# A minibinder against an SCP domain-containing protein from Actinomycetota

Target sequence: MHRRIALLAALTVLAGPATGSARPQGAVSPSGSVQAALVQQMNALRAARGLSRLRLSPALNAAAAAHSTQMARMGYFSHNSANGQSFSQRVASYYPPRGYRSWTVGENLVYGSPDLGAARALRLWLSSPPHRANLLNPHWHELGLSAVHATSAPGVYGGSPATIVTADFGARSR

Starting binder sequence: MFVTSFFELHLEIDENGDPKFVSGHLRTDRYDDDGELVSSREATKTEPGGSEDELEALYAERA

All structures and binding effects here are computed, not measured, and may be mistaken.

## The binder's helix and second strand

Design 1 swaps the binder's arginine 27 to glutamine and glutamate 52 to tyrosine, and ranks far worse than the start. Originally, Arg27 rests against target Pro130, while Glu52 hydrogen-bonds to target Ser88 and the backbone of Phe87 and Ser88. The variant cannot be placed reliably on the target, and neither swap can be singled out.

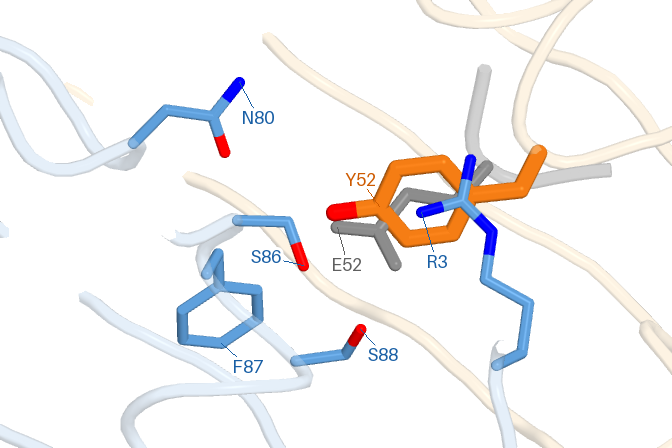
Glutamate 52 to tyrosine, with the old side chain gray, the new one orange, and target residues including Ser86, Phe87 and Ser88 blue. In every panel, a dashed line is a polar contact in that particular model; some don't hold up in repeat predictions, and the text doesn't count them.

Design 2 swaps methionine 1 to tyrosine, histidine 25 to methionine, leucine 26 to glutamine and arginine 27 to histidine. The result is a predicted loss against the start, which remains the running best. Position 1 trades a backbone hydrogen bond with target Ser113 for packing against target Tyr111, and binder Tyr31 loses its bond to target Ser127. The other swapped positions keep their partners, so the missing bonds may be the cost.

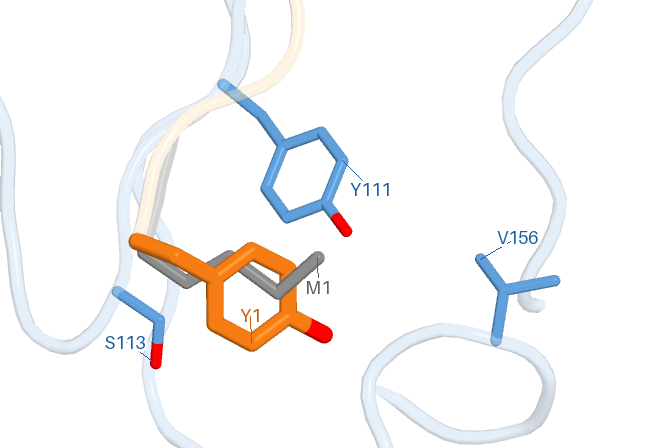
Methionine 1 to tyrosine, beside target Tyr111, Ser113 and Val156.

## Around the target's His79, Phe87 and Ser88

Design 3, leucine 9 to arginine, ranks worse. Leu9 lies against target Phe87 and Ser88 while its backbone pairs with target Val105. The arginine version has no dependable bound model, but a long, charged side chain plausibly suits this partly nonpolar patch poorly.

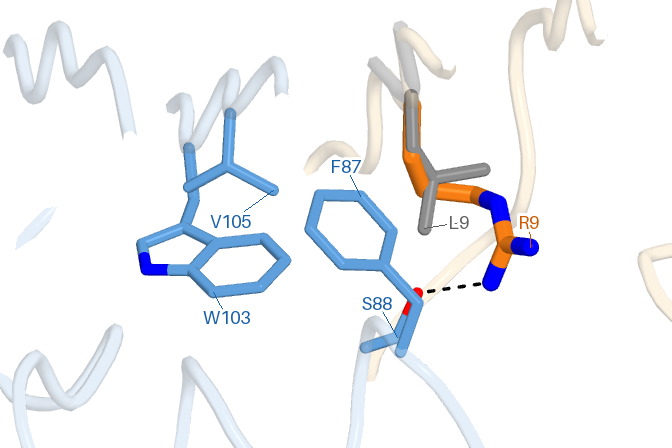
Leucine 9 to arginine, among target Phe87, Ser88, Trp103 and Val105.

Swapping phenylalanine 7 to tryptophan in design 4 brings a predicted loss. Both rings contact target His79 and Phe87, and the backbone bond to target Glu107 survives. However, binder Glu52 loses its bond to the backbone of target Phe87, suggesting that the larger ring disturbs the neighbouring fit.

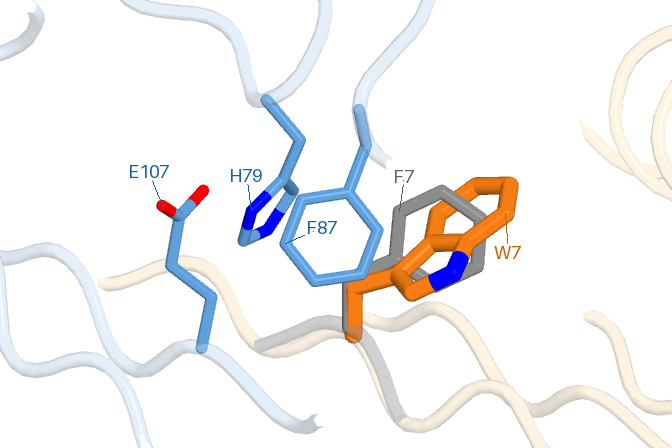
Phenylalanine 7 to tryptophan, with target His79, Phe87 and Glu107.

Design 5 combines serine 5 to asparagine, phenylalanine 6 to tryptophan, phenylalanine 7 to leucine and leucine 9 to methionine. The predicted loss is large. In the running best, this stretch pairs its backbone with target Leu109, Glu107 and Val105, and Ser5 hydrogen-bonds to target His79. The new complex is too uncertain to show which contacts fail.

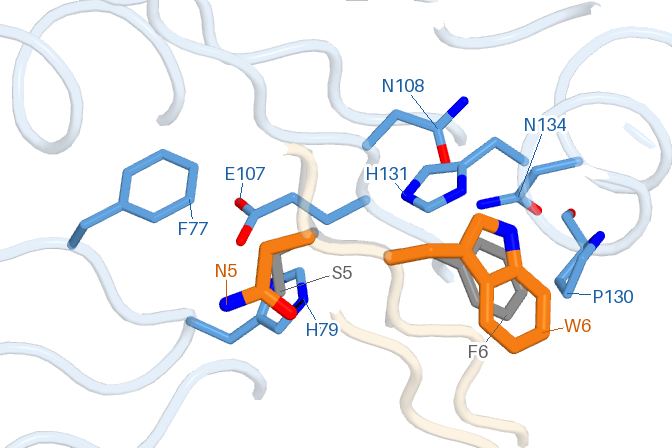
Serine 5 to asparagine and phenylalanine 6 to tryptophan, near target Phe77, His79, Pro130 and His131.

Design 6 swaps methionine 1 to isoleucine, serine 5 to phenylalanine, leucine 11 to threonine and isoleucine 13 to tryptophan. It ranks far worse, with no trustworthy placement. Beforehand, Leu11 touches target Trp103, Ile13 touches target Pro97, and little Ser5 fits among target Phe77, His79 and Leu109. A phenyl ring could crowd that last site, though the swap is not tested alone.

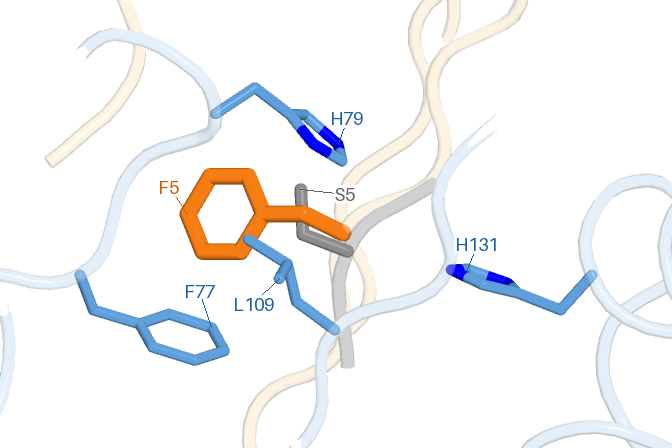
Serine 5 to phenylalanine, among target Phe77, His79, Leu109 and His131.

With glutamate 52 to leucine alone, design 7 ranks worse. Leucine's side chain cannot accept the hydrogen bonds that glutamate takes from target Phe87 and Ser88, and it only grazes Ser88. Binder Leu9 also loses contact with target Phe87. This site, at the start of a target helix, appears to favor a hydrogen-bonding partner.

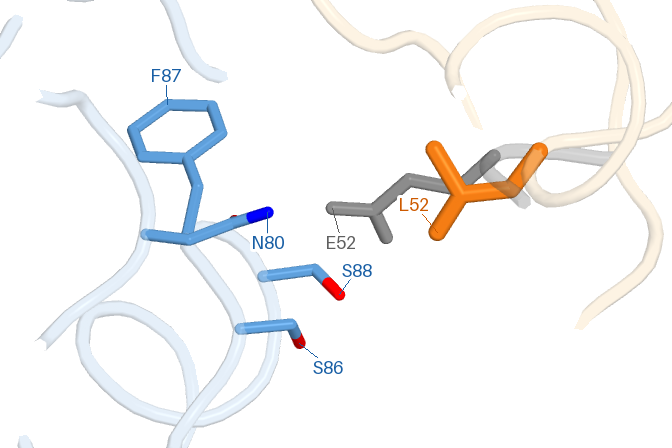
Glutamate 52 to leucine, near target Asn80, Ser86, Phe87 and Ser88.

Design 8 swaps valine 3 to isoleucine, phenylalanine 7 to valine, aspartate 29 to tyrosine and glutamate 42 to tryptophan, for a predicted loss. The swaps remove the ring that meets target His79 and Phe87 and the aspartate that bonds to target Ser128. Either could matter, but the bound arrangement is too uncertain to tell.

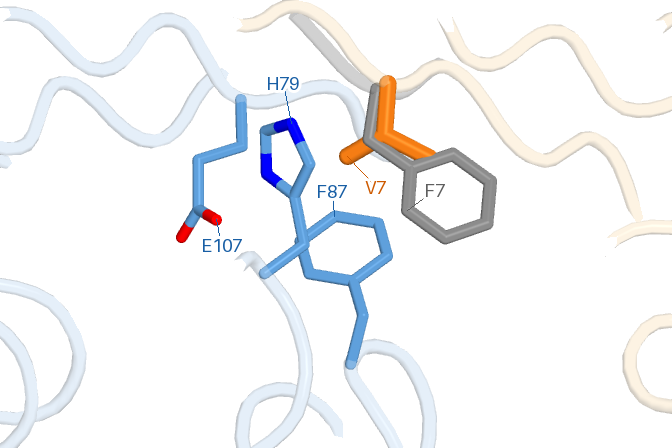
Phenylalanine 7 to valine, with target His79, Phe87 and Glu107.

## The far end of the binder's first strand

Design 9 swaps histidine 10 to leucine and ranks worse than the running best, still the starting sequence. Both side chains lie against target Thr104, so the contacts do not explain the difference.

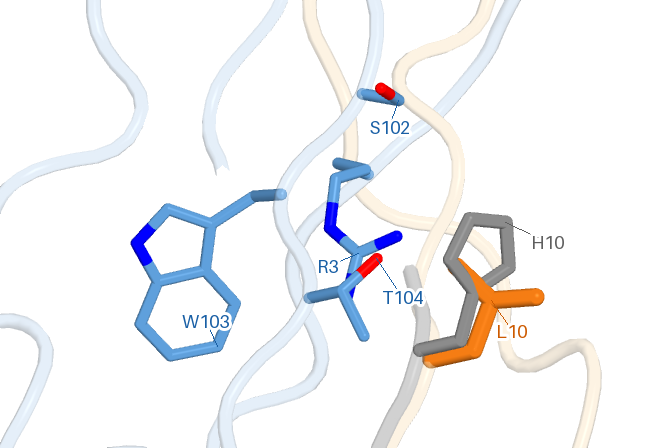
Histidine 10 to leucine, beside target Ser102, Trp103 and Thr104.

Design 10 swaps isoleucine 13 to methionine, a predicted gain that becomes the running best. Met13 keeps the contacts with target Pro97 and Arg101, including the backbone bond to Arg101, but gives up target Tyr100. An unbranched, flexible side chain may settle more easily against this loop, although no new contact accounts for the gain.

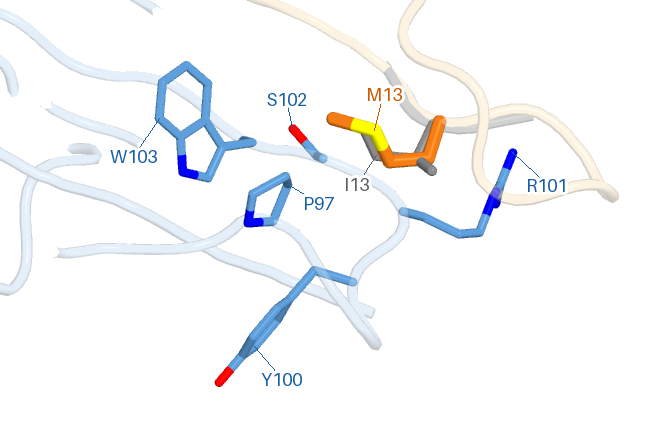
Isoleucine 13 to methionine, near target Pro97, Tyr100, Arg101 and Trp103.

## Between the target's His79 and Pro130

Design 11 swaps phenylalanine 6 to glutamine and lysine 20 to arginine. It ranks far better, and both swaps join Met13 in the running best. Gln6 keeps the backbone bonds to target His79 and His131 and still touches target Pro130. It no longer leans on target Asn134, which now hydrogen-bonds to the backbone of binder Phe7, while binder Glu8 loses contact with target Trp140.

Removing the ring may make room for the new bond. Position 20 has no persistent target contact in either form, which points toward position 6, but the two swaps are not separated.

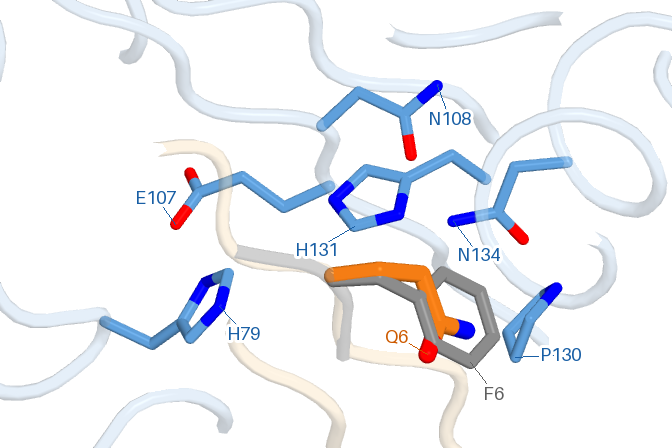
Phenylalanine 6 to glutamine, among target His79, Pro130, His131 and Asn134.

Design 12 combines glutamine 6 to methionine, leucine 26 to isoleucine, threonine 44 to serine and glutamate 52 to tyrosine. A predicted gain follows, and all four are carried forward. Met6 keeps glutamine's contacts, Ile26 only brushes target His79, and position 44 still has no lasting target contact. Tyr52 lies against target Ser86 and Ser88 and bonds to the Ser88 backbone, and binder Glu8 regains target Trp140.

Tyrosine offers both packing and a hydrogen-bonding group, but the credit belongs to the set. It also appears in design 1, so that loss may reflect Gln27 or the different surrounding sequence.

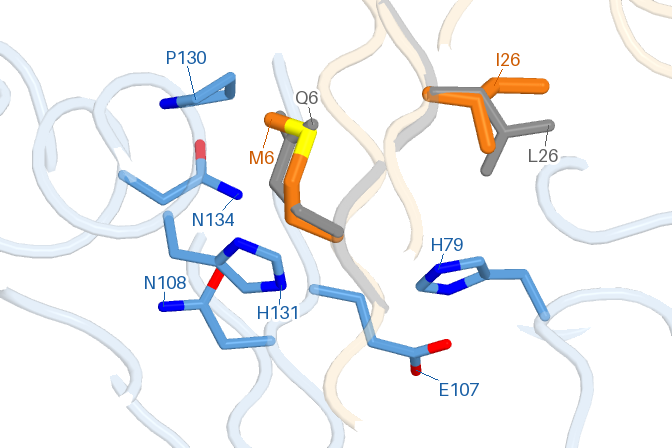
Glutamine 6 to methionine and leucine 26 to isoleucine, near target His79, Pro130, His131 and Asn134.

## Along the paired strands

Design 13, leucine 11 to alanine, ranks worse than the running best. The backbone bond to target Trp103 holds, but alanine's methyl group no longer packs against that residue, the likely cost. Binder His10 also shifts its hydrogen bond from target Ser102 to Thr104.

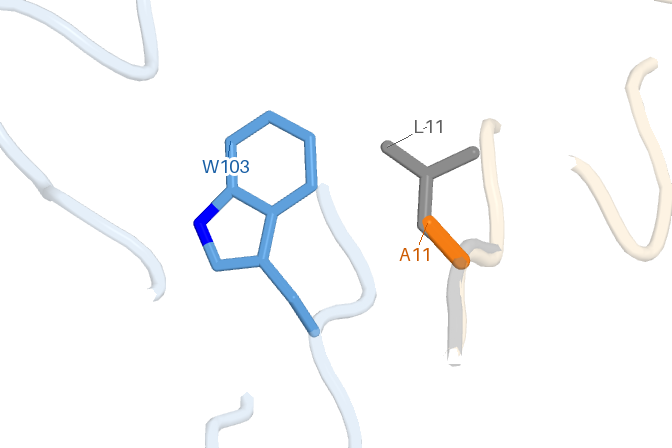
Leucine 11 to alanine, beside target Trp103.

Design 14 swaps valine 3 to tyrosine, glutamate 8 to phenylalanine, leucine 9 to phenylalanine and arginine 27 to asparagine, giving a large predicted loss. Positions 3 and 27 keep their partners, Phe8 adds target Thr104, and Phe9 exchanges target Phe87 for Trp103. Binder His25 leaves target Pro130, and binder Tyr52 bonds to target Asn80 instead of the Ser88 backbone. The added rings may together shift how the binder sits.

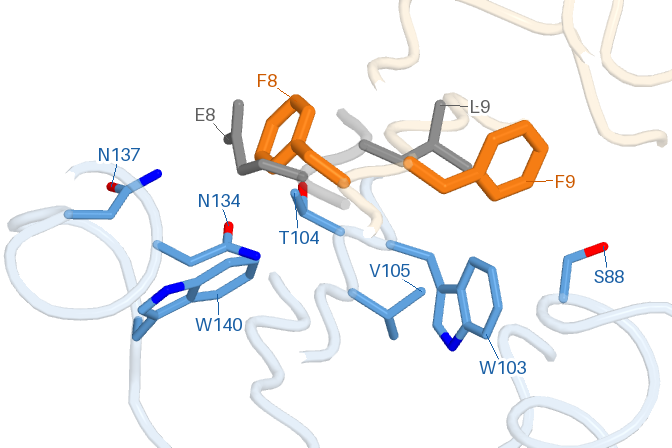
Leucine 9 to phenylalanine and glutamate 8 to phenylalanine, with target Ser88, Trp103, Thr104 and Trp140.

Swapping glutamate 12 to aspartate in design 15 leaves the ranking essentially unchanged, and Glu12 stays. Glutamate touches and hydrogen-bonds to target Ser102, whereas the shorter aspartate scarcely reaches target Arg101 and Ser102. That bond seems to contribute little.

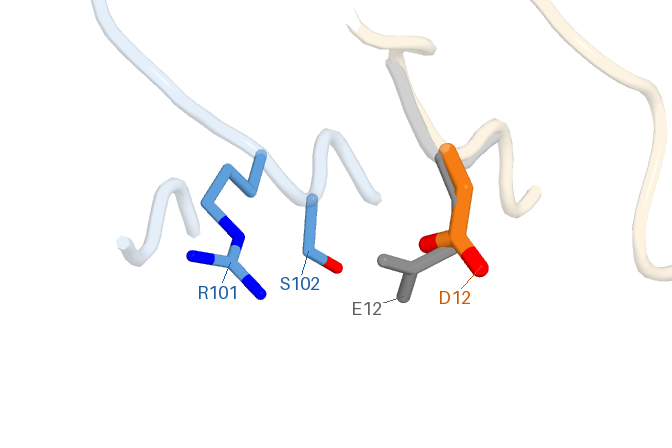
Glutamate 12 to aspartate, beside target Arg101 and Ser102.

Design 16 swaps threonine 4 to tyrosine, leucine 11 to proline, glutamate 42 to proline and tyrosine 52 to valine. It ranks far worse and yields no reliable complex. Tyrosine may overfill Thr4's place among target Val110, Trp125 and His131. Proline lacks the backbone NH used in strand pairing, which Leu11 makes with target Trp103, and valine lacks the hydroxyl of Tyr52. Any of these could contribute.

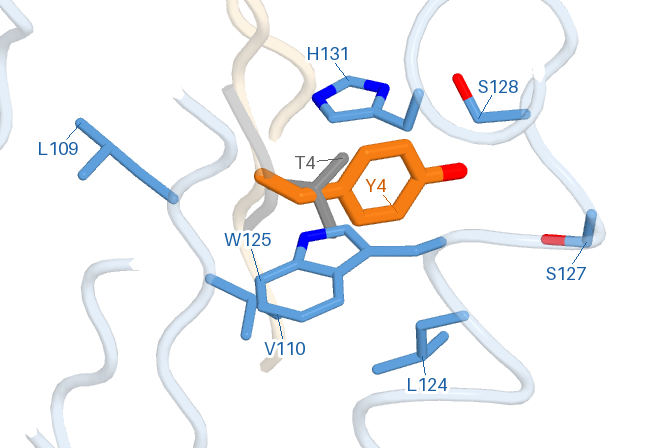
Threonine 4 to tyrosine, among target Val110, Leu124, Trp125 and His131.

## The whole interface

Design 12 is the overall best, ranking far better than the start with a confidently predicted interface. It differs from the start by Met6, Met13, Arg20, Ile26, Ser44 and Tyr52.

Final binder sequence: MFVTSMFELHLEMDENGDPRFVSGHIRTDRYDDDGELVSSREASKTEPGGSYDELEALYAERA

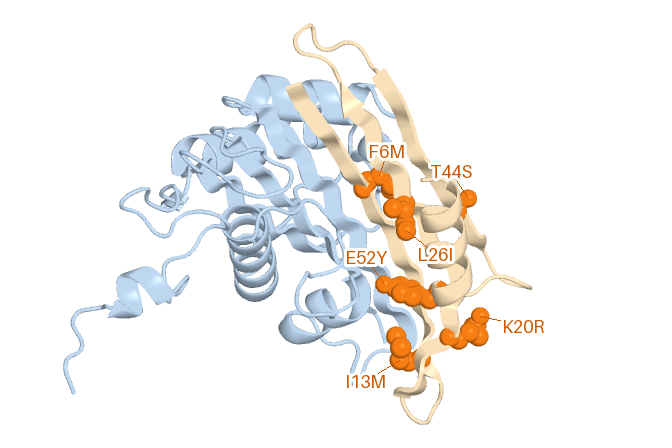
The final complex, with the target pale blue, the binder pale orange, and side chains that differ from the start as orange spheres.

The predictions favor a binder whose first strand pairs, backbone to backbone, along the target from Arg101 to Ser113. In the best model, binder Phe2 and Val3 supply nonpolar packing against target Leu124 and Tyr111 respectively, and small, polar Thr4 and Ser5 fit beside target His131 and His79, though none is tested alone. Single swaps support phenylalanine at binder position 7 and leucine at 9 against target Phe87, histidine at 10, leucine at 11 against target Trp103, and methionine at 13 near target Pro97.

At binder position 6, the better-ranked combinations carry flexible glutamine or methionine in place of a ring. Position 52 appears to need a side chain that can hydrogen-bond at target Ser88, as glutamate and tyrosine do. The best model also keeps binder His25 and Arg27 against target Pro130, and binder Asp29 bonded to target Ser128.

The predictions disfavor a larger ring at binder position 7, arginine at 9, trimming 11 to alanine and a purely aliphatic side chain at 52. Less directly, since they come from combined swaps, they also argue against bulky rings at 4 and 5, several added aromatics along the paired strand, and proline within the strands.